The starting design is a helical minibinder of 84 residues, modelled against a phage tail protein, or possibly just one domain of it.

Target: MATTKTLITNGTISFELNTEVAKVEMFRIAQAAGFTGGKTSFMNLLNGKVKATNGFTLVEQVVVDKAVVAKTADKVGMLKDLGHDIHVVEANTETYGTIVTEKGRVQLNPLNNGTFSVMVFPKKGYANDDIVKAAGGEAKSQYVKMGKLSASEVQSLVTDLN

Starting binder: MNEYLEVVKQFLSPGSREVAEEVFRMVEEEVKDPELKERLFRKLFREVLELVRDAREEDPDSSVSPYELLKVLRDVVIEEIKKQ

Folding the sequences together gives this model.
């Protein structure tokens, strides 16, 4: 069985249209997340007078029962197949792994399409720029985003970071 | 109730929620300047959301470890305070 929710989202943050958070606080939080319009523009979005403004949109999201989505990829198997004494966490709906290398901790999130979302967190003594020099990627404030990688690309990354 | 914290908790595992709660509580208790406190909460909020987005790549089952989250959030607070 599927249900629907009405959301306000900019692709990064979403608000369900509920009353647990006051609408003034929703506006303040939206501003922190990049909403550049005024309070009136934001309220017009919340009340449905407009469907999109200032990078936020009002969308309807279909919520599918968990039993229907249980046929996702074997994420634990994907992680274990990488080797490297990977530390695997499987809890609730979360599955991820961490491979420790000389230069950084490689966090791997297996995706439903069979690839990995990969981030590298530098170890003490290394900076983001050292990771980028060794293995590429996009330096963020506190980590390096490697993006979506195949298993073979992950193996190359681990080699580059040792 | 810290509204930034309540929103970020929606995206975090139980262990990571505890990390976020601890860091936000530390800022609430230790930072006296209201303007700096609000800047810190907004910056912590943005860092969590960016980190979660990068971890997920639009796959809702992906997550970030509590260990990495703690390091990220602590470093954000230290860097912002040093700008004083």
């Amino acid at each position: 069985m599927a249900t629907t929710k009405t959301l306000i989202t900019n692709g990064t943050i979403s608000f369900e249209l509920n009353t647990e958070v006051a609408k003034v606080e929703m506006f303040r939080i939206a501003q922190a997340a990049g909403f550049t319009g005024g309070k009136t523009s934001f309220m017009n979005l919340l009340n449905g007078k407009v469907k999109a403004t200032n990078g936020f949109t009002l969308v309807e999201q279909v919520v599918v029962d968990k039993a229907v989505v249980a046929k996702t990829a074997d994420k634990v198997g994907m992680l274990k197949d990488l080797g490297h004494d990977i530390h695997v966490v499987e809890a609730n709906t979360e599955t991820y792994g961490t491979i420790v290398t000389e230069k950084g901790r490689v966090q791997l999130n297996p995706l439903n399409n069979g690839t990995f979302s990969v981030m590298v967190f530098p170890k003490k003594g290394y900076a983001n720029d050292d990771i980028v020099k060794a293995a590429g990627g996009e330096a963020k404030s506190q980590y390096v985003k490697m993006g979506k990688l195949s298993a073979s690309e992950v193996q190359s990354l681990v080699t580059d970071l040792n | 109730m810290n509204e930034y914290l309540e929103v970020v908790k929606q995206f975090l595992s139980p262990g990571s929620r505890e990390v976020a709660e601890e860091v936000f509580r530390m800022v609430e208790e230790e930072v006296k300047d209201p303007e700096l406190k609000e800047r810190l909460f907004r910056k912590l909020f943005r860092e969590v959301l960016e980190l979660v987005r990068d971890a997920r790549e639009e796959d809702p089952d992906s997550s970030v470890s509590p260990y990495e989250l703690l390091k990220v959030l602590r470093d954000v607070v230290i860097e912002e305070i040093k700008k004083q």

The binder's third helix runs along the target, with F45 against target I13 and I29, L51 against M119, F121 and Y143, and D54 paired with K140 and K145. The following loop and fourth helix cover target strand residues Y96, R105 and Q107, while the first helix leans on I13 and I29. All structures and outcomes here are model predictions, and none has been checked by experiment.

The first variant, F45Y/D54E, is predicted to bind much worse, and the model cannot place it reliably. Tyrosine brings a hydroxyl to a hydrophobic contact, and glutamate lengthens the acid that pairs with the two target lysines. Either swap could be responsible.

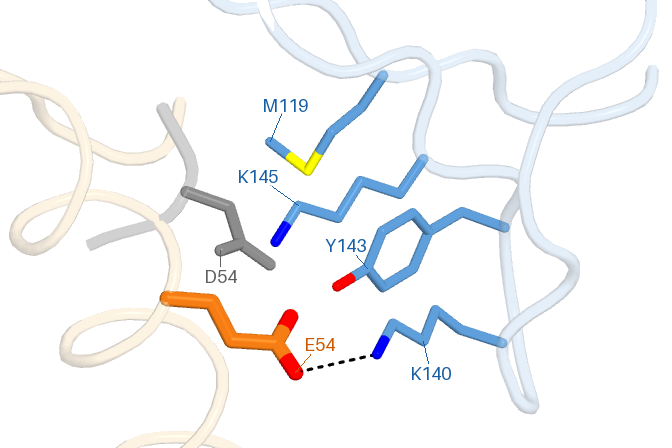
D54E beside target M119, K140, Y143 and K145, with the old side chain gray, the new one orange and target residues blue. Here and below, any dashes link polar atoms that lie close in one sampled model; only those that persist from model to model count as bonds in the text.

With K43A, the modelled interface improves greatly. Neither side chain at this third-helix position holds a steady contact with the target, so the effect is presumably indirect. The binder shifts: its S13 and S16 gain hydrogen bonds to target E94, while its L51 leaves target F121 and Y143. This becomes the working design.

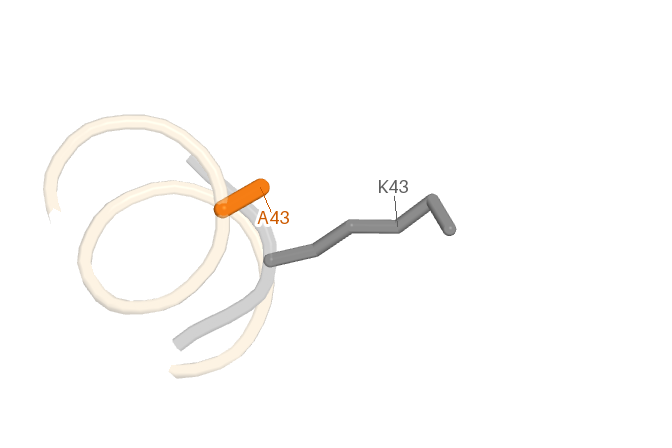
K43A, with no target residue near enough to draw.

L51Y makes the design less likely to bind, by the model. The tyrosine keeps leucine's contact with target M119 and also reaches Y143, but binder L69 loses its contact with target Q142. Whether that trade explains the decline is unclear.

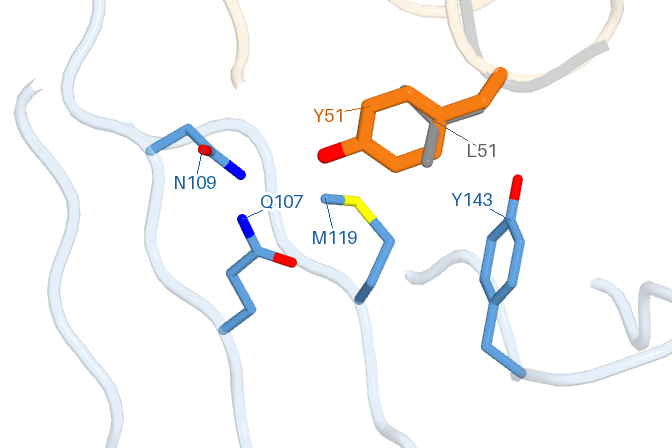
L51Y with target Q107, N109, M119 and Y143.

Predicted binding is also reduced by R42F/E58M. In the third helix, phenylalanine settles on target A32, which arginine only grazed. Methionine lies against target S117, K145, G147 and K148 but gives up glutamate's hydrogen bond to S117, and binder E50 loses its salt bridge to target K140. The added packing may not repay those polar losses.

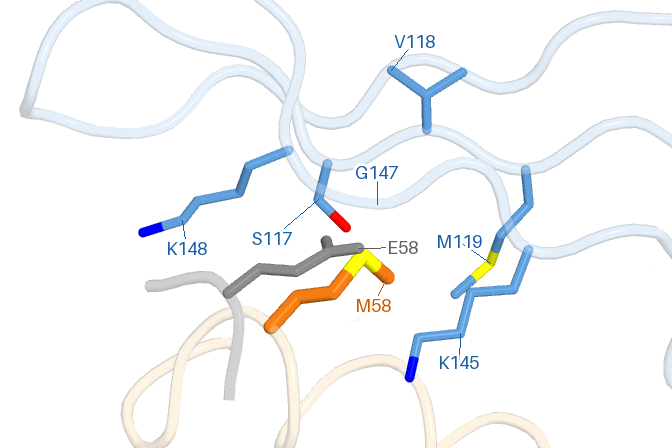
E58M with target S117, V118, M119, K145, G147 and K148.

D59M leaves predicted binding essentially unchanged. In the loop after the third helix, methionine rests on target L111 and N113, which aspartate hardly reached. The extra contact brings no clear benefit, and the working design keeps D59.

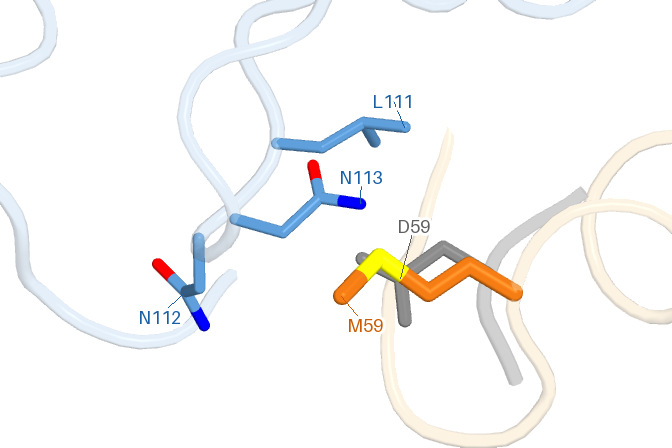
D59M near target L111, N112 and N113.

The modelled interface deteriorates sharply with E68P. In the fourth helix, E68 forms a salt bridge with target R105 and a hydrogen bond with Y96, while lying against T98, Q107 and F121. Proline keeps some packing but can make neither polar link, and it may also strain the helix.

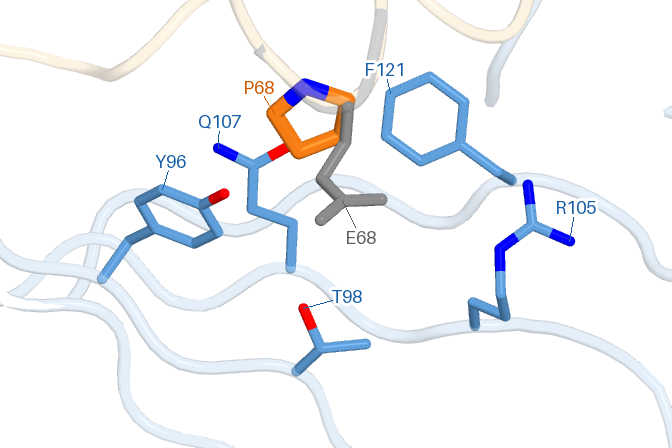
E68P with target Y96, T98, R105, Q107 and F121.

M1V/Y4E/F45D/L69V is far less likely to bind, by the model, which finds no dependable placement for it. Binder Y4 and F45 both lay on target I29, and acids are poor substitutes on such a greasy surface. Valine also shortens binder L69, which covered target F121, Q142 and Y143. The individual effects cannot be separated.

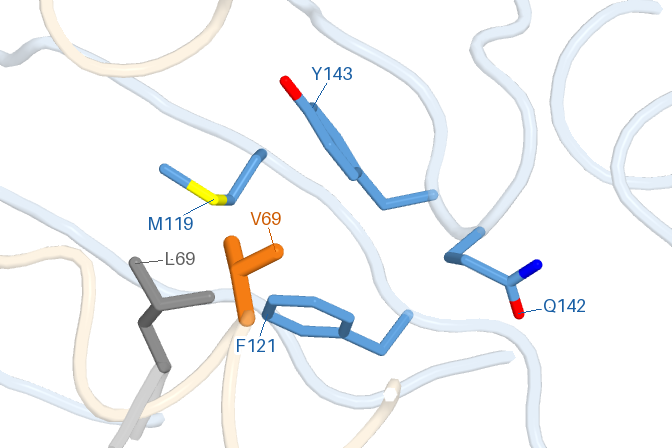
L69V with target M119, F121, Q142 and Y143.

For F11L/E58D/V64P/E68M, predicted binding is heavily reduced, again without a settled pose. Methionine cannot replace E68's salt bridge to target R105, which is one plausible cause. But the other swaps also alter residues that touched the target: F11 at I13, E58 at S117 and V64 at N109.

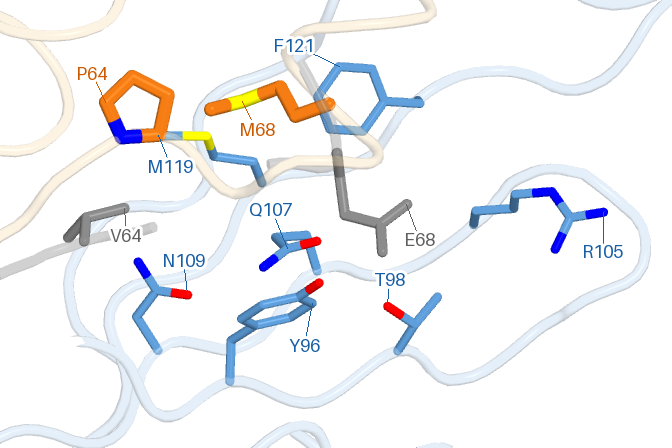
E68M and V64P with target Y96, R105, Q107, N109 and F121.

F11Y/E47D is predicted to bind better. In the first helix, tyrosine exchanges packing on target I13 for a hydrogen bond to the backbone of target S14. In the third, the shorter aspartate loses a hydrogen bond to target S141, while binder loop residues D61 and S62 gain contacts with target N112 and L111. Neither swap is tested alone, and both join the working design.

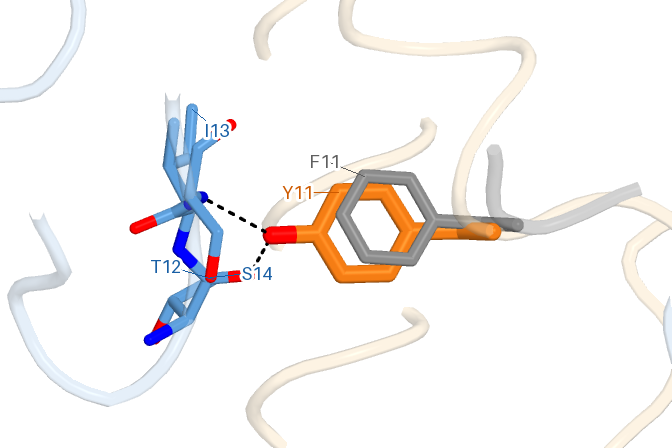
F11Y beside target T12, I13 and S14.

With R42E/L51Y/A55R/S65A, predicted binding is improved. A55 had no steady contact, but arginine reaches from the third helix to form a salt bridge with target E94, hydrogen-bond to S117 and lie across N109 and M119. Y51 hydrogen-bonds to target Q107 while packing on M119 and Y143. Meanwhile, position 42 lets go of target A32, and position 65 loses its hydrogen bonds to target E94, Q107 and N109.

All four swaps are carried forward. Since L51Y alone was unfavorable earlier, its value may depend on its neighbors, or the other swaps may outweigh it.

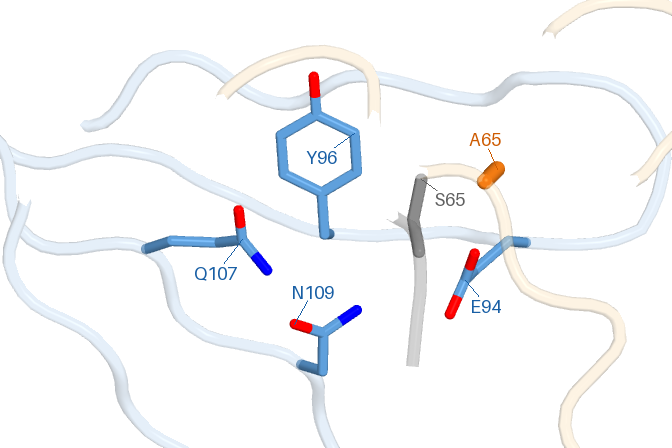
S65A with target E94, Y96, Q107 and N109.

E57K/A65R is predicted to bind worse than this new working design. Binder E57 paired with target K145, so lysine turns an attraction into a likely repulsion. Arginine at loop position 65 only skims target E94, where alanine sat against it, and the binder shifts.

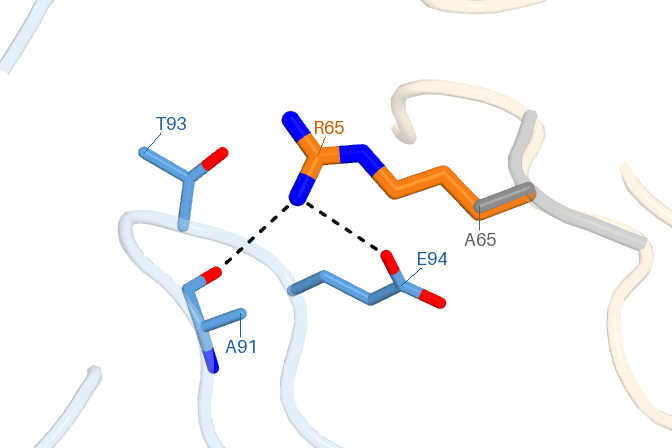
A65R near target A91, T93 and E94, with the old binder overlaid on the new pose.

D54E/Y67E sharply reduces predicted binding and leaves the pose uncertain. D54 bridged target K140 and K145 and hydrogen-bonded to Y143, while the ring of binder Y67 lay on target A91 and Y96. Both variants containing D54E fare badly, hinting that the acid's length matters, though each includes another swap.

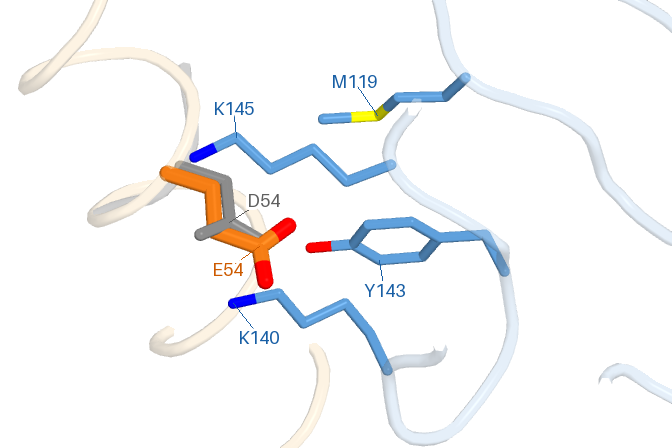
D54E with target M119, K140, Y143 and K145, the variant overlaid on the earlier pose.

Under G15Q/R55Q/E57R/S63T, the modelled interface deteriorates markedly. Q55 hydrogen-bonds to target S117 and K145 but lacks the salt bridge to E94. R57 gives up the pairing with target K145 and brings positive charge near K140. Added contacts from Q15 to target N92 and from T63 to target T93 apparently cannot compensate.

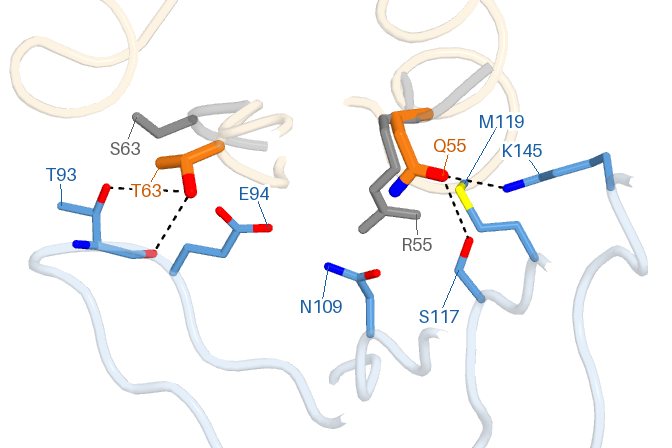
R55Q and S63T with target T93, E94, N109, S117, M119 and K145.

The model rates E50Y/R55Q/L69K/V76Q much less likely to bind and gives it no reliable pose. Besides removing R55's charge, it replaces an acid beside target K140 and puts a lysine where leucine covered target F121 and Y143. Any of these could contribute, whereas binder V76 had little contact to lose.

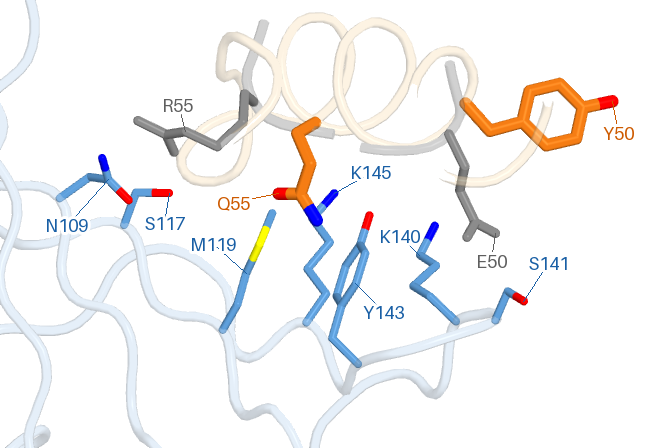
R55Q and E50Y with target S117, M119, K140, S141 and Y143, the variant overlaid on the earlier pose.

Y51F/E58D/A65S/E68V is predicted to bind worse. Phenylalanine keeps its packing but loses the hydrogen bond to target Q107, and V68 retains only the contact with target F121. D58 still bonds to target S117, and S65 gains hydrogen bonds to target E94. The loss of E68's polar links is a reasonable suspect, given E68P.

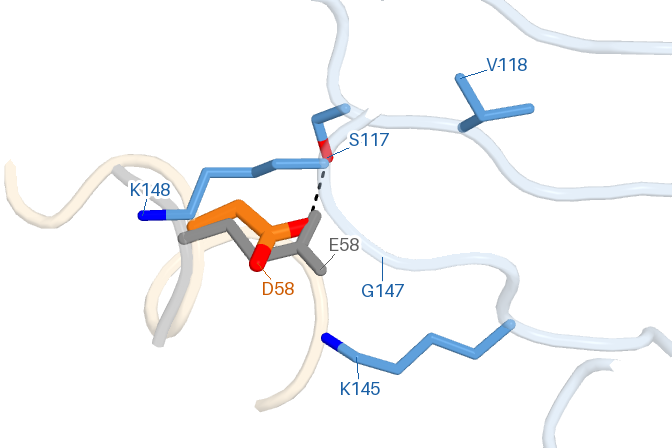
E58D with target S117, V118, K145, G147 and K148.

Predicted binding falls steeply with Y51V/R55Q/S63N/V76F. V51 reaches only target M119, Q55 just brushes N109 and L111, and N63 loses the hydrogen bond to T93. F76 gains packing on target Q142, but that probably matters less than the contacts lost at the center of the site.

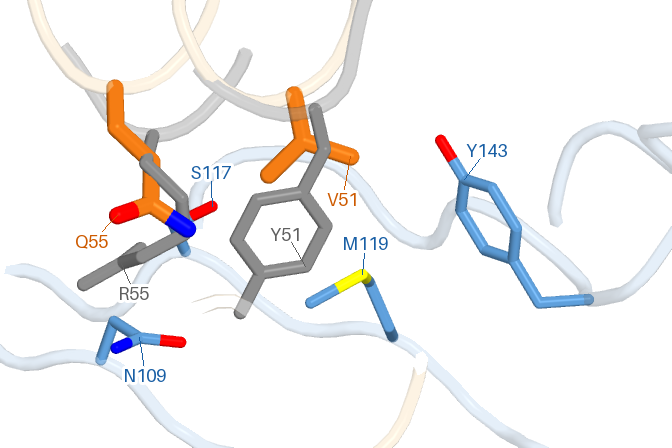
R55Q and Y51V with target N109, S117, M119 and Y143, the old binder overlaid on the new pose.

R55V on its own is predicted to bind far worse. Valine scarcely reaches target M119 and offers nothing to E94 or S117. Binder S62 and E68 also lose their hydrogen bonds to target E94 and Y96. This single swap isolates position 55 and suggests that arginine's reach and charge steady the surrounding interface.

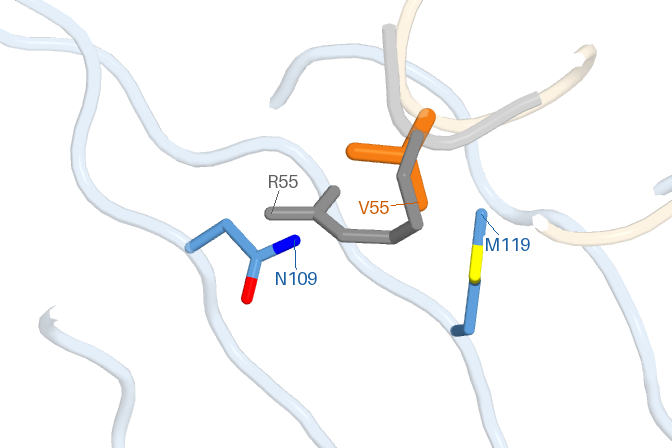
R55V near target N109 and M119, with the old binder overlaid on the new pose.

With S62G/E68F, the modelled interface deteriorates greatly. Glycine drops the loop's hydrogen bond to target E94. Phenylalanine lies on target T98, R105 and F121, but has neither the salt bridge to R105 nor the hydrogen bond to Y96, so bulk appears not to replace those links.

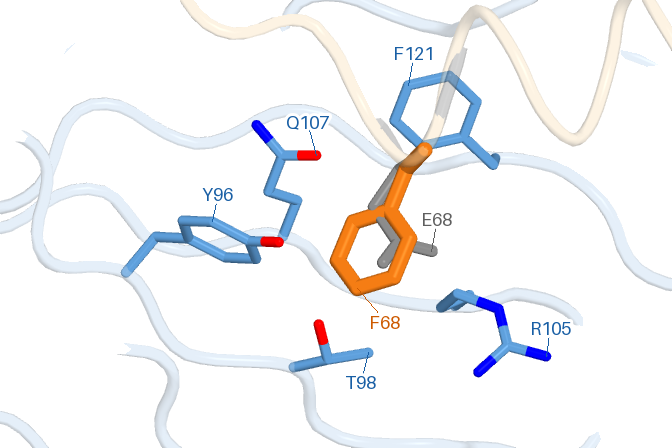
E68F with target Y96, T98, R105, Q107 and F121, the old binder overlaid on the new pose.

The best design overall carries F11Y/R42E/K43A/E47D/L51Y/A55R/S65A. It has a confidently modelled interface and is predicted to bind far better than the start.

Final binder: MNEYLEVVKQYLSPGSREVAEEVFRMVEEEVKDPELKERLFEALFRDVLEYVRDRREEDPDSSVAPYELLKVLRDVVIEEIKKQ

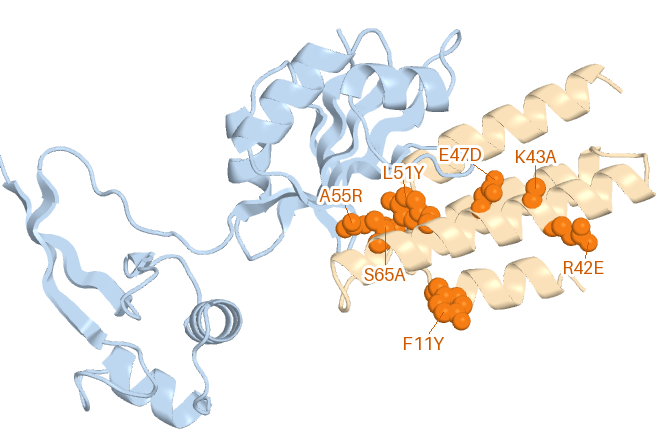
The final complex, with the target pale blue, the binder pale orange and side chains that differ from the start as orange spheres.

For this target, the predictions favor well-placed charges around a patch of hydrophobic packing. The clearest cases are an arginine at binder position 55, reaching target E94 and S117, and a glutamate at 68, engaging target R105 and Y96. With less direct evidence, they favor aspartate at 54 and glutamate at 57 facing the target's K140 and K145, and a hydrogen-bonding side chain at 58 for target S117.

Between these, the best design covers target M119, F121 and Y143 with Y51 and L69, and target Y96 with Y67, although tyrosine at 51 appears only conditionally useful. Alanine is favored over lysine at 43, despite making no steady contact. The predictions argue against positive charge at 57, shorter neutral residues at 55, nonpolar replacements at 68, and giving up polar links merely to add packing.